The target is a viral A-type inclusion protein from Chitinophaga.

Target sequence: MYKNIFRMLPVAALIALAACQGGAPAGNTAAIADSLKVDSLSADVMNIHDEAMAKMMVIRRLKTRMAEISDSLGHDTKVSNPYIAAEFRLDSANRAMENWMQGYDMHLENKTTAEKKAYLESEKKKIEEVKTFMLETIDQAKKLLKEE

Starting binder: EFKKLFEELSEFVSELTDSFKLESTEKRKNIYFFFLVDKKMNVLLYLYLEPLKGGKFKLEADYLEGAEKLSDEEKKEIVKKAKELAEKYVKEIQ

In silico complex, binder last:
């Protein structure tokens, strides 16, 4: 996980505001629309990421709890198997977010607007899937532990 | 060594079925875990391999809820292959 990735988040919002002031010539309407879409997609990706990251501490806590229970019950019994499987899935959800963050390109240097748009649409879909996986995994783990 | 075991077993599973895949995690207390999962990462089959002294090993398979999606033949083939690969690679670890 790279802390430095998140220091660049505010820049995309400023670009969107400048485009909304109507200072651009009428002949550049398509270019402005594409630029606004890129800014909107970048903000969407980061909002989804931030919502999902709020759940990382919950995932780590649940993972630790599953490990504690399975260690107490022993590794070769059918009683411990659901907790070992839950720990694996929680770890997988944690790694899915870490892997997405490692691959996400915040800067998109030397990319056309069309290339940026395509990239951000793809990454938005990926981070939505990661968030869904994280939330489903948390729900299943809480159900196993009879928490709410 | 165990990376190679995982890679070969995972390749075997991918040739056997399109519906499931093999995953692994970090070993715990000298025991290696492999998980057969569906597309939603639900664990169907749980394998654990414990290397023992003298190049021997203990291999156990436990089936979880949803394992009925695997045919008896698929279950047998996966466990048989896991045993073969453990025999091949466990001596190199010890």
């Amino acid at each position: 996980m790279y802390k430095n990735i998140f220091r660049m988040l505010p820049v995309a919002a400023l670009i969107a505001l400048a485009a909304c002031q109507g200072g651009a010539p009428a002949g550049n309407t398509a270019a402005i629309a594409d630029s606004l879409k890129v800014d909107s997609l970048s903000a969407d990706v980061m909002n989804i990421h931030d919502e999902a990251m709020a759940k990382m501490m919950v995932i780590r806590r649940l993972k630790t709890r599953m490990a504690e229970i399975s260690d107490s019950l022993g590794h070769d019994t059918k009683v411990s198997n659901p907790y070992i499987a839950a720990e694996f899935r929680l770890d997988s959800a944690n790694r899915a977010m870490e892997n997405w963050m490692q691959g996400y390109d915040m800067h998109l240097e030397n990319k056309t607007t069309a290339e940026k748009k395509a990239y951000l649409e793809s990454e938005k879909k990926k981070i939505e899937e990661v968030k869904t996986f994280m939330l489903e995994t948390i729900d299943q783990a809480k159900k196993l532990l009879k928490e709410e | 060594e165990f990376k190679k075991l995982f890679e070969e077993l995972s390749e075997f599973v991918s040739e056997l079925t399109d519906s499931f895949k093999l995953e692994s995690t970090e070993k715990r207390k000298n025991i290696y875990f492999f998980f057969l999962v569906d597309k939603k990462m639900n664990v169907l089959l749980y394998l654990y391999l414990e290397p023992l002294k003298g190049g021997k090993f203990k291999l156990e398979a436990d089936y979880l809820e949803g394992a009925e999606k695997l045919s008896d033949e698929e279950k047998k083939e996966i466990v048989k292959k896991a045993k073969e690969l453990a025999e091949k690679y466990v001596k190199e670890i010890q």

All structures and binding effects described here are computed, not measured.

The first candidate makes two substitutions in the binder, Asn42→Asp and Tyr48→Pro. Predicted binding is essentially unchanged. In the starting design, Asn42 hydrogen-bonds to the target's Arg89 from a loop, and Tyr48 rests against the target's Asp76 from strand 3. Aspartate could in principle pair with arginine, but the candidate's placement is too uncertain to assign new contacts. The starting binder remains the working design.

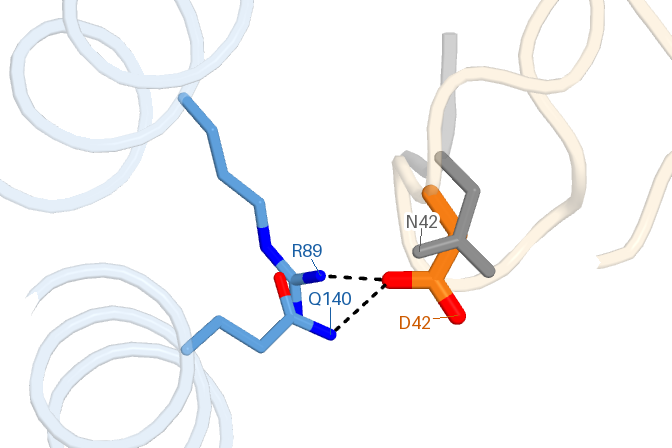
Asn42→Asp near the target's Arg89 and Gln140, with the old side chain gray, the new one orange and target residues blue. Only one of the repeated predictions is pictured each time, with dashes for its possible hydrogen bonds; the discussion ignores those that don't recur across predictions.

Next come Glu50→Ser and Glu60→Lys, which leave predicted affinity about the same. Position 50, on strand 3, has no stable contact with either side chain. In its loop, Glu60 only grazes the target's Asp76, whereas lysine lies against it and hydrogen-bonds to the backbone of Asp76 and Thr77. These extra contacts bring no evident benefit, and neither substitution is kept.

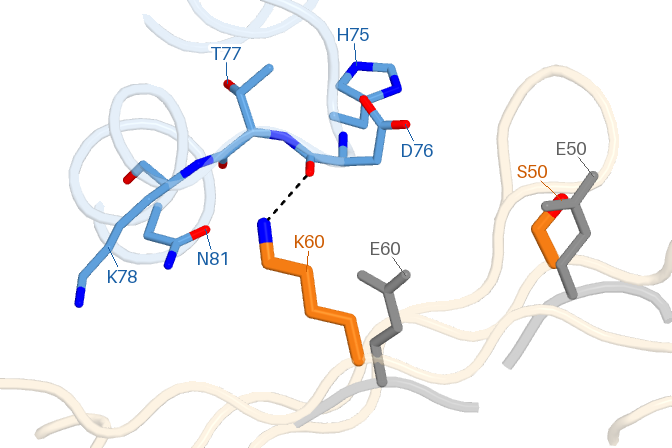
Glu60→Lys and Glu50→Ser, shown with the target's His75 through Lys78 and Asn81.

With Lys40→Gln and Tyr48→Leu, there is again no clear predicted gain or loss. Loop residue 40 just brushes the target's Arg89 and Phe133 in both forms. Leu48 sits against the target's Thr77 instead of Asp76, and the binder's Glu60 picks up a hydrogen bond to Thr77. The tyrosine ring looks dispensable, but the working design stays as it is.

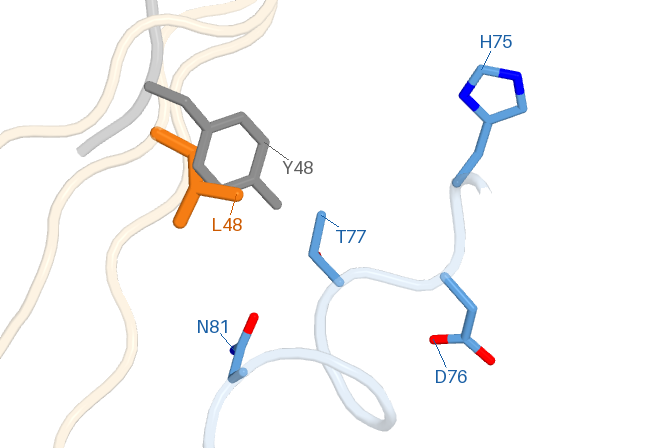
Tyr48→Leu beside the target's His75, Asp76, Thr77 and Asn81.

Combining Val37→Ala with Tyr46→Glu reduces predicted binding. Val37, on strand 2, had touched the target's Phe88, and Tyr46, on strand 3, its Asn81. The candidate has no reliable binding geometry, so the explanation is tentative: alanine offers less nonpolar surface, and glutamate brings a charge that is costly to bury. Both are discarded.

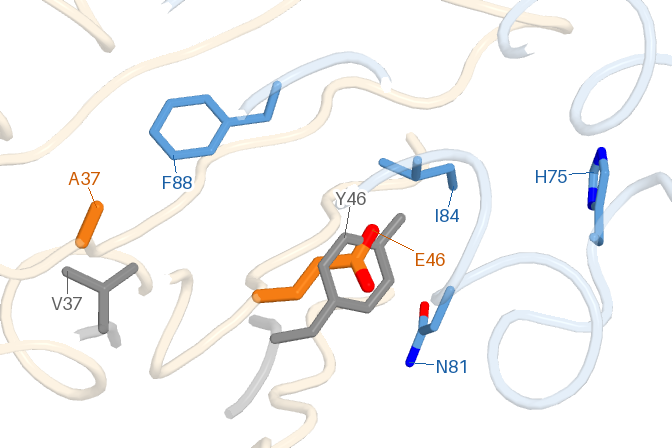
Tyr46→Glu and Val37→Ala with the target's His75, Asn81, Ile84 and Phe88.

Glu7→Lys together with Tyr46→Val gives a large predicted gain. Position 7, on helix 1, has no lasting target contact before or after, while Val46 keeps tyrosine's contact with the target's Asn81. Elsewhere, the binder's Phe35 gains the target's Ala85, Lys40 forms a salt bridge to its Glu136, and Asn42 hydrogen-bonds to its Gln140, although Val37 loses its close contact with Phe88.

Valine is compact and well suited to a strand, so it may let the sheet settle better against the target's helix. A contribution from Lys7 cannot be excluded. This candidate becomes the working design.

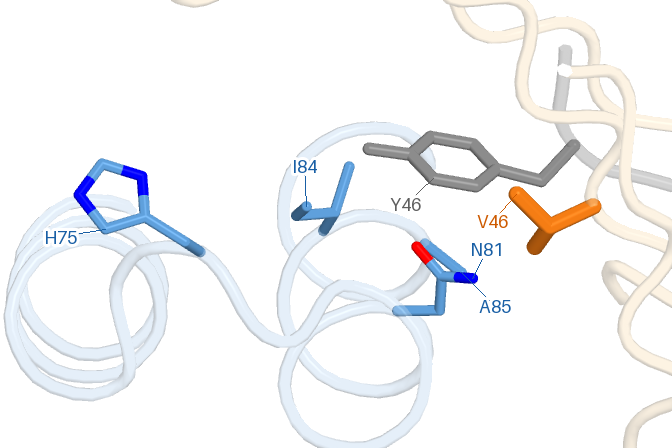
Tyr46→Val among the target's His75, Asn81, Ile84 and Ala85.

The pairing of Phe33→Arg and Met41→Glu makes predicted binding weaker. On strand 2, Arg33 preserves phenylalanine's contact with the target's Ile84 and adds a hydrogen bond to Asn81. In the loop, Met41 had lain against both Phe88 and Phe133 of the target. Glutamate retains Phe133 and makes a backbone hydrogen bond to Arg89, but loses Phe88. The new bonds probably cannot pay for putting charges against nonpolar side chains, and the pair is dropped.

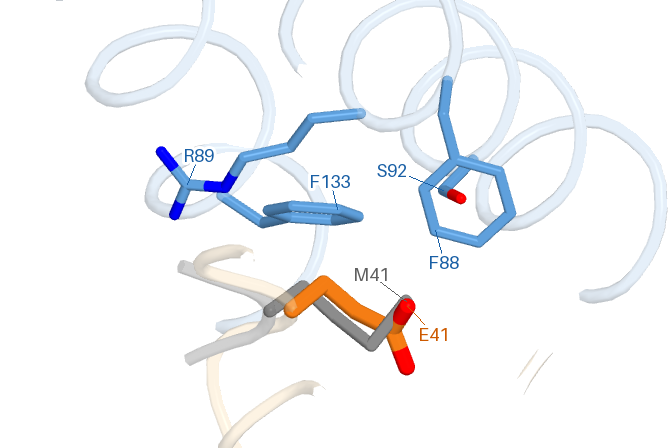
Met41→Glu with the target's Phe88, Arg89, Ser92 and Phe133.

For Ile31→Met with Val37→Glu, predicted affinity decreases sharply. Both sit on strand 2, where residue 31 makes no persistent contact in either form and residue 37 only skims the target's Phe88. The binder's Met41 loses Phe88, and Lys40 loses its salt bridge to the target's Glu136. New contacts from the binder's Thr25 to Phe88 and Lys27 to Glu87 do not compensate. A carboxylate near the aromatic ring may unsettle the neighboring binder loop. Neither substitution is retained.

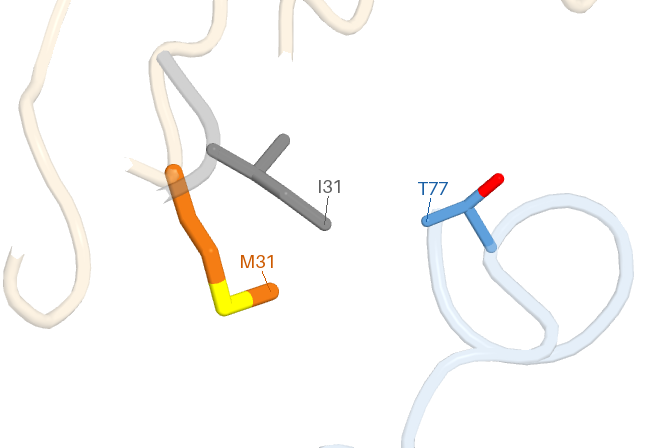
Ile31→Met, shown with the target's Thr77.

A candidate carrying Glu23→Leu and Lys29→Asn shows a predicted loss. Leucine on strand 1 meets the target's Phe88, as glutamate did, and Asn29 makes a glancing contact with the target's His75 from a loop position that had none. Leucine would seem a natural partner for an aromatic ring, and the contacts do not explain the result. The working design is unaltered.

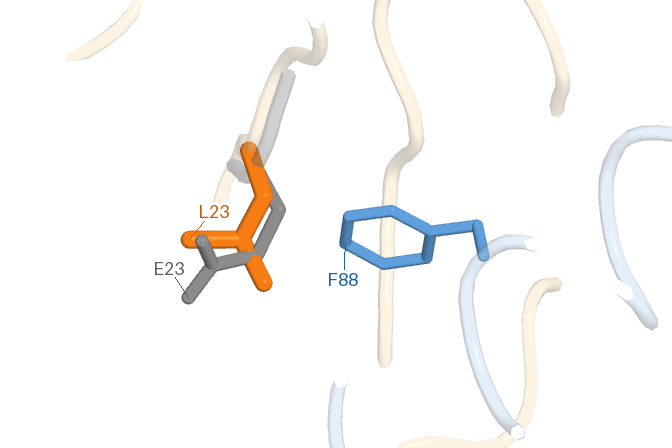
Glu23→Leu next to the target's Phe88.

With Phe33→Tyr and Asp62→Gln, predicted binding is improved. Tyrosine keeps an aromatic ring against the target's Ile84. Loop residue Asp62 already touches the target's Lys78 and hydrogen-bonds to Asn81; glutamine does both and adds a hydrogen bond to the Lys78 backbone. Its amide can donate to a backbone carbonyl, which a carboxylate cannot. The binder's Lys27 also gains a salt bridge to the target's Glu87. The two substitutions cannot be credited separately, and both enter the working design.

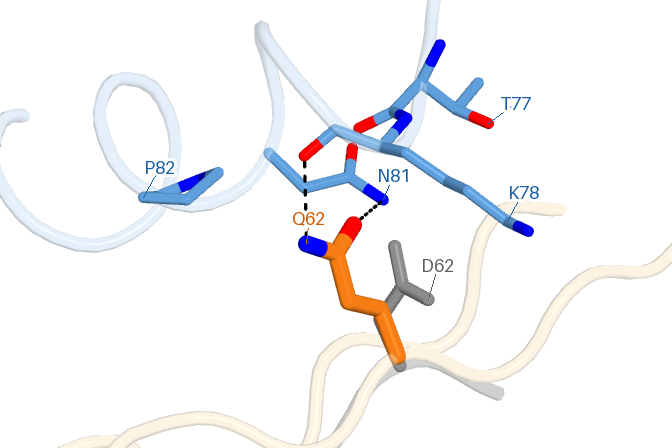
Asp62→Gln with the target's Thr77, Lys78, Asn81 and Pro82.

Ile31→Met returns alongside Val46→Ala, and predicted binding is reduced. Residue 31 again has no stable contact, and Ala46 still touches the target's Asn81. Hydrogen bonds appear from the binder's Tyr33 to Asn81 and from the Met41 backbone to the target's Arg89, so lost contacts are not the explanation. Alanine may fill the space or support the strand less well than valine, though Met31 could also be responsible. The candidate is set aside.

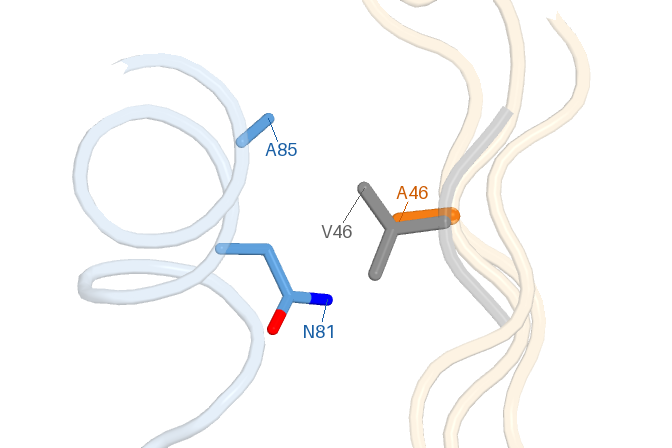
Val46→Ala beside the target's Asn81 and Ala85.

Tyr33→Gln plus Glu50→Asp produces a large predicted loss. Glutamine gives up tyrosine's contact with the target's Ile84, while position 50 stays out of the interface. The binder shifts: its Phe35 leaves the target's Ile84 and Ala85, and Lys27 leaves Glu87. Replacement contacts form from its Arg28 to Glu87, Val37 to Phe88 and Tyr48 to His75. The ring at 33 plausibly helps hold the sheet in place, although aspartate, a poor strand former, may contribute to the loss. Neither is carried forward.

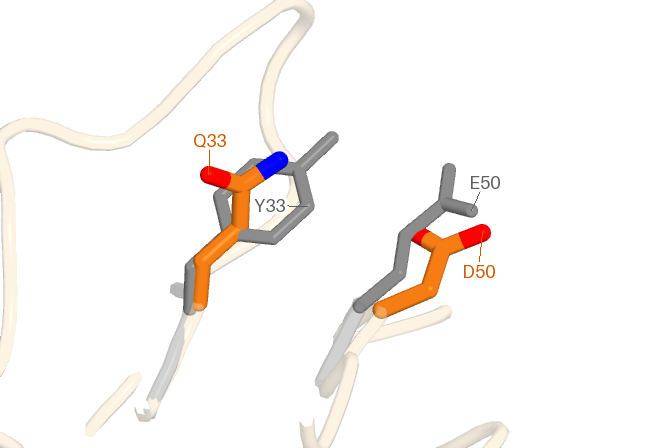
Tyr33→Gln and Glu50→Asp, with the old binder laid onto the new pose and no target residue close enough to draw.

Another candidate combines Arg28→Ile, Met41→Leu, Lys58→Glu and Glu65→Lys. Predicted affinity decreases. Loop residue Arg28 had a salt bridge to the target's Asp71 and a hydrogen bond to the Ser70 backbone; isoleucine can make neither and meets Ile84 instead. Leu41 keeps the target's Phe133 but loses Phe88, suggesting that hydrophobicity alone cannot replace methionine's reach.

The charge reversals remove a faint contact between position 58, on strand 4, and the target's His75, and a salt bridge between loop position 65 and its Lys143. The binder's Lys27, Glu60 and Leu64 lose contacts too. No single cause can be isolated, and all four are dropped.

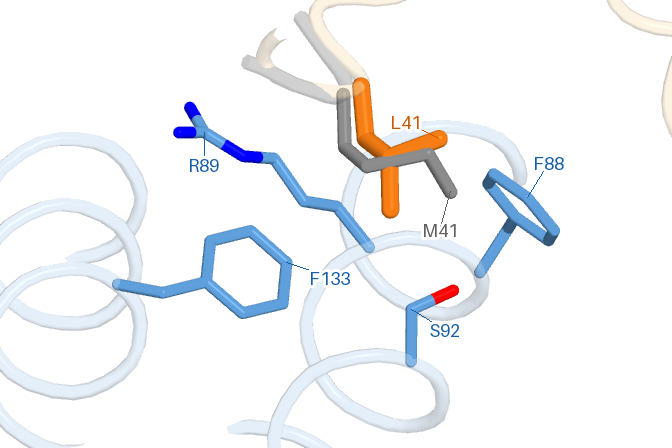
Met41→Leu with the target's Phe88, Arg89, Ser92 and Phe133.

Predicted binding is weaker with Thr25→Asp and Glu60→Arg. Thr25, on strand 1, has no consistent contact, whereas aspartate reaches the target's Phe88 and comes close to its Asp91, where like charges would be expected to repel. Arg60 touches the target's Thr77 without glutamate's hydrogen bond, and the binder's Arg28 replaces Lys27 as the partner of the target's Glu87. The working design keeps Thr25 and Glu60.

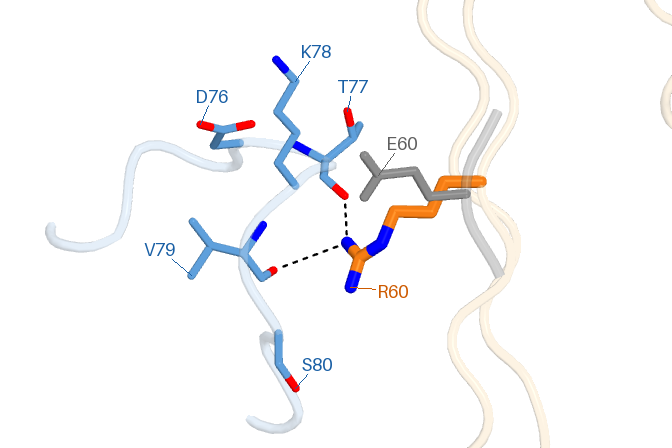
Glu60→Arg along the target's Asp76 through Ser80.

Glu1→Ser, Glu23→Phe, Glu26→Ile and Tyr48→Pro together make predicted binding stronger. Position 1, at the chain's start, and position 26, on strand 1, have no regular contacts before or after. Phe23 takes over glutamate's contact with the target's Phe88. Pro48 touches the target's Thr77, as tyrosine does in the working design, while the binder's Glu60 loses its hydrogen bond there.

Ring-to-ring contact may suit Phe88, which would fit the absence of a gain in the Leu23 candidate. Removing three negative charges could also matter, and proline brought no gain when paired with Asp42. All four pass into the working design.

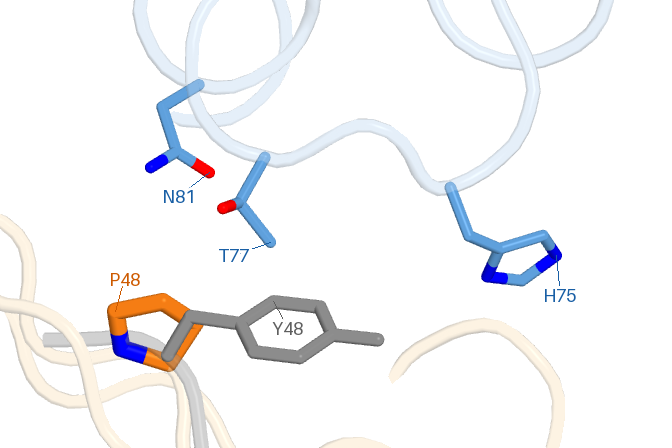
Tyr48→Pro near the target's His75, Thr77 and Asn81.

Met41→Gly with Leu64→Met results in a predicted loss. Lacking a side chain, Gly41 gives up the target's Phe88 and only grazes Arg89 and Phe133. Loop residue 64 contacts the target's Pro82 in both forms, and the binder's Arg28 adds a hydrogen bond to the target's Asp71 backbone. The missing methionine is the likelier cause, since every replacement tried there loses Phe88. The candidate is not kept.

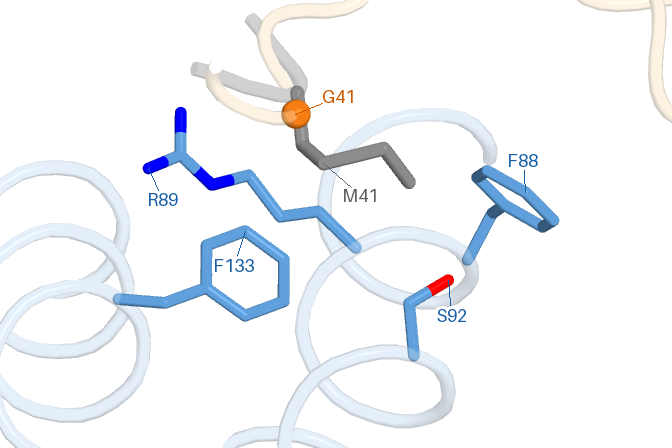
Met41→Gly with the target's Phe88, Arg89, Ser92 and Phe133.

The best design overall carries Glu1→Ser, Glu7→Lys, Glu23→Phe, Glu26→Ile, Phe33→Tyr, Tyr46→Val, Tyr48→Pro and Asp62→Gln. Its predicted binding is much stronger than the starting binder's, and its interface is modelled with confidence.

Final binder: SFKKLFKELSEFVSELTDSFKLFSTIKRKNIYYFFLVDKKMNVLLVLPLEPLKGGKFKLEAQYLEGAEKLSDEEKKEIVKKAKELAEKYVKEIQ

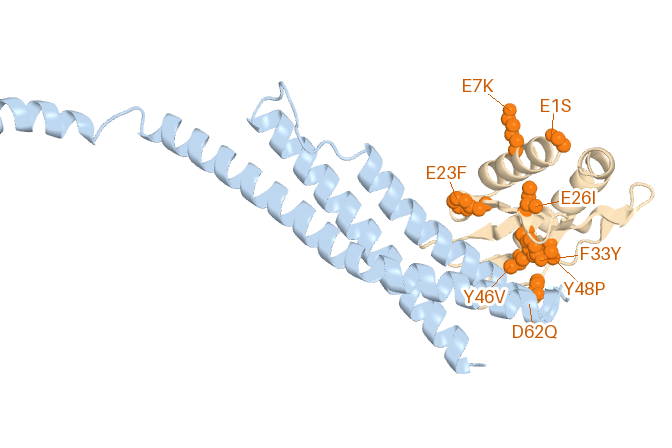
The final complex, with the target pale blue, the binder pale orange and side chains that differ from the start as orange spheres.

For this target, the predictions favor a nonpolar core over Ile84, Ala85, Phe88 and Phe133. The binder supplies it with aromatic rings at 23, 33 and 35, valine at 43, and a long, flexible methionine at 41 that spans both target phenylalanines. Nearby, they favor a compact valine at 46 against the target's Asn81 and a glutamine at 62 that hydrogen-bonds to Asn81 and the Lys78 backbone. Position 48 appears more tolerant.

Around that core, the favored design matches the target's polar groups, pairing binder Lys27 with Glu87, Arg28 with Ser70 and Asp71, Lys40 with Glu136, and Asn42 with Arg89. With the caveat that substitutions were always tested in combination, the predictions argue against acidic residues at binder positions 25, 37, 41 and 46, against losing the ring at 33 or the methionine at 41, and against trading nonpolar contact for extra hydrogen bonds.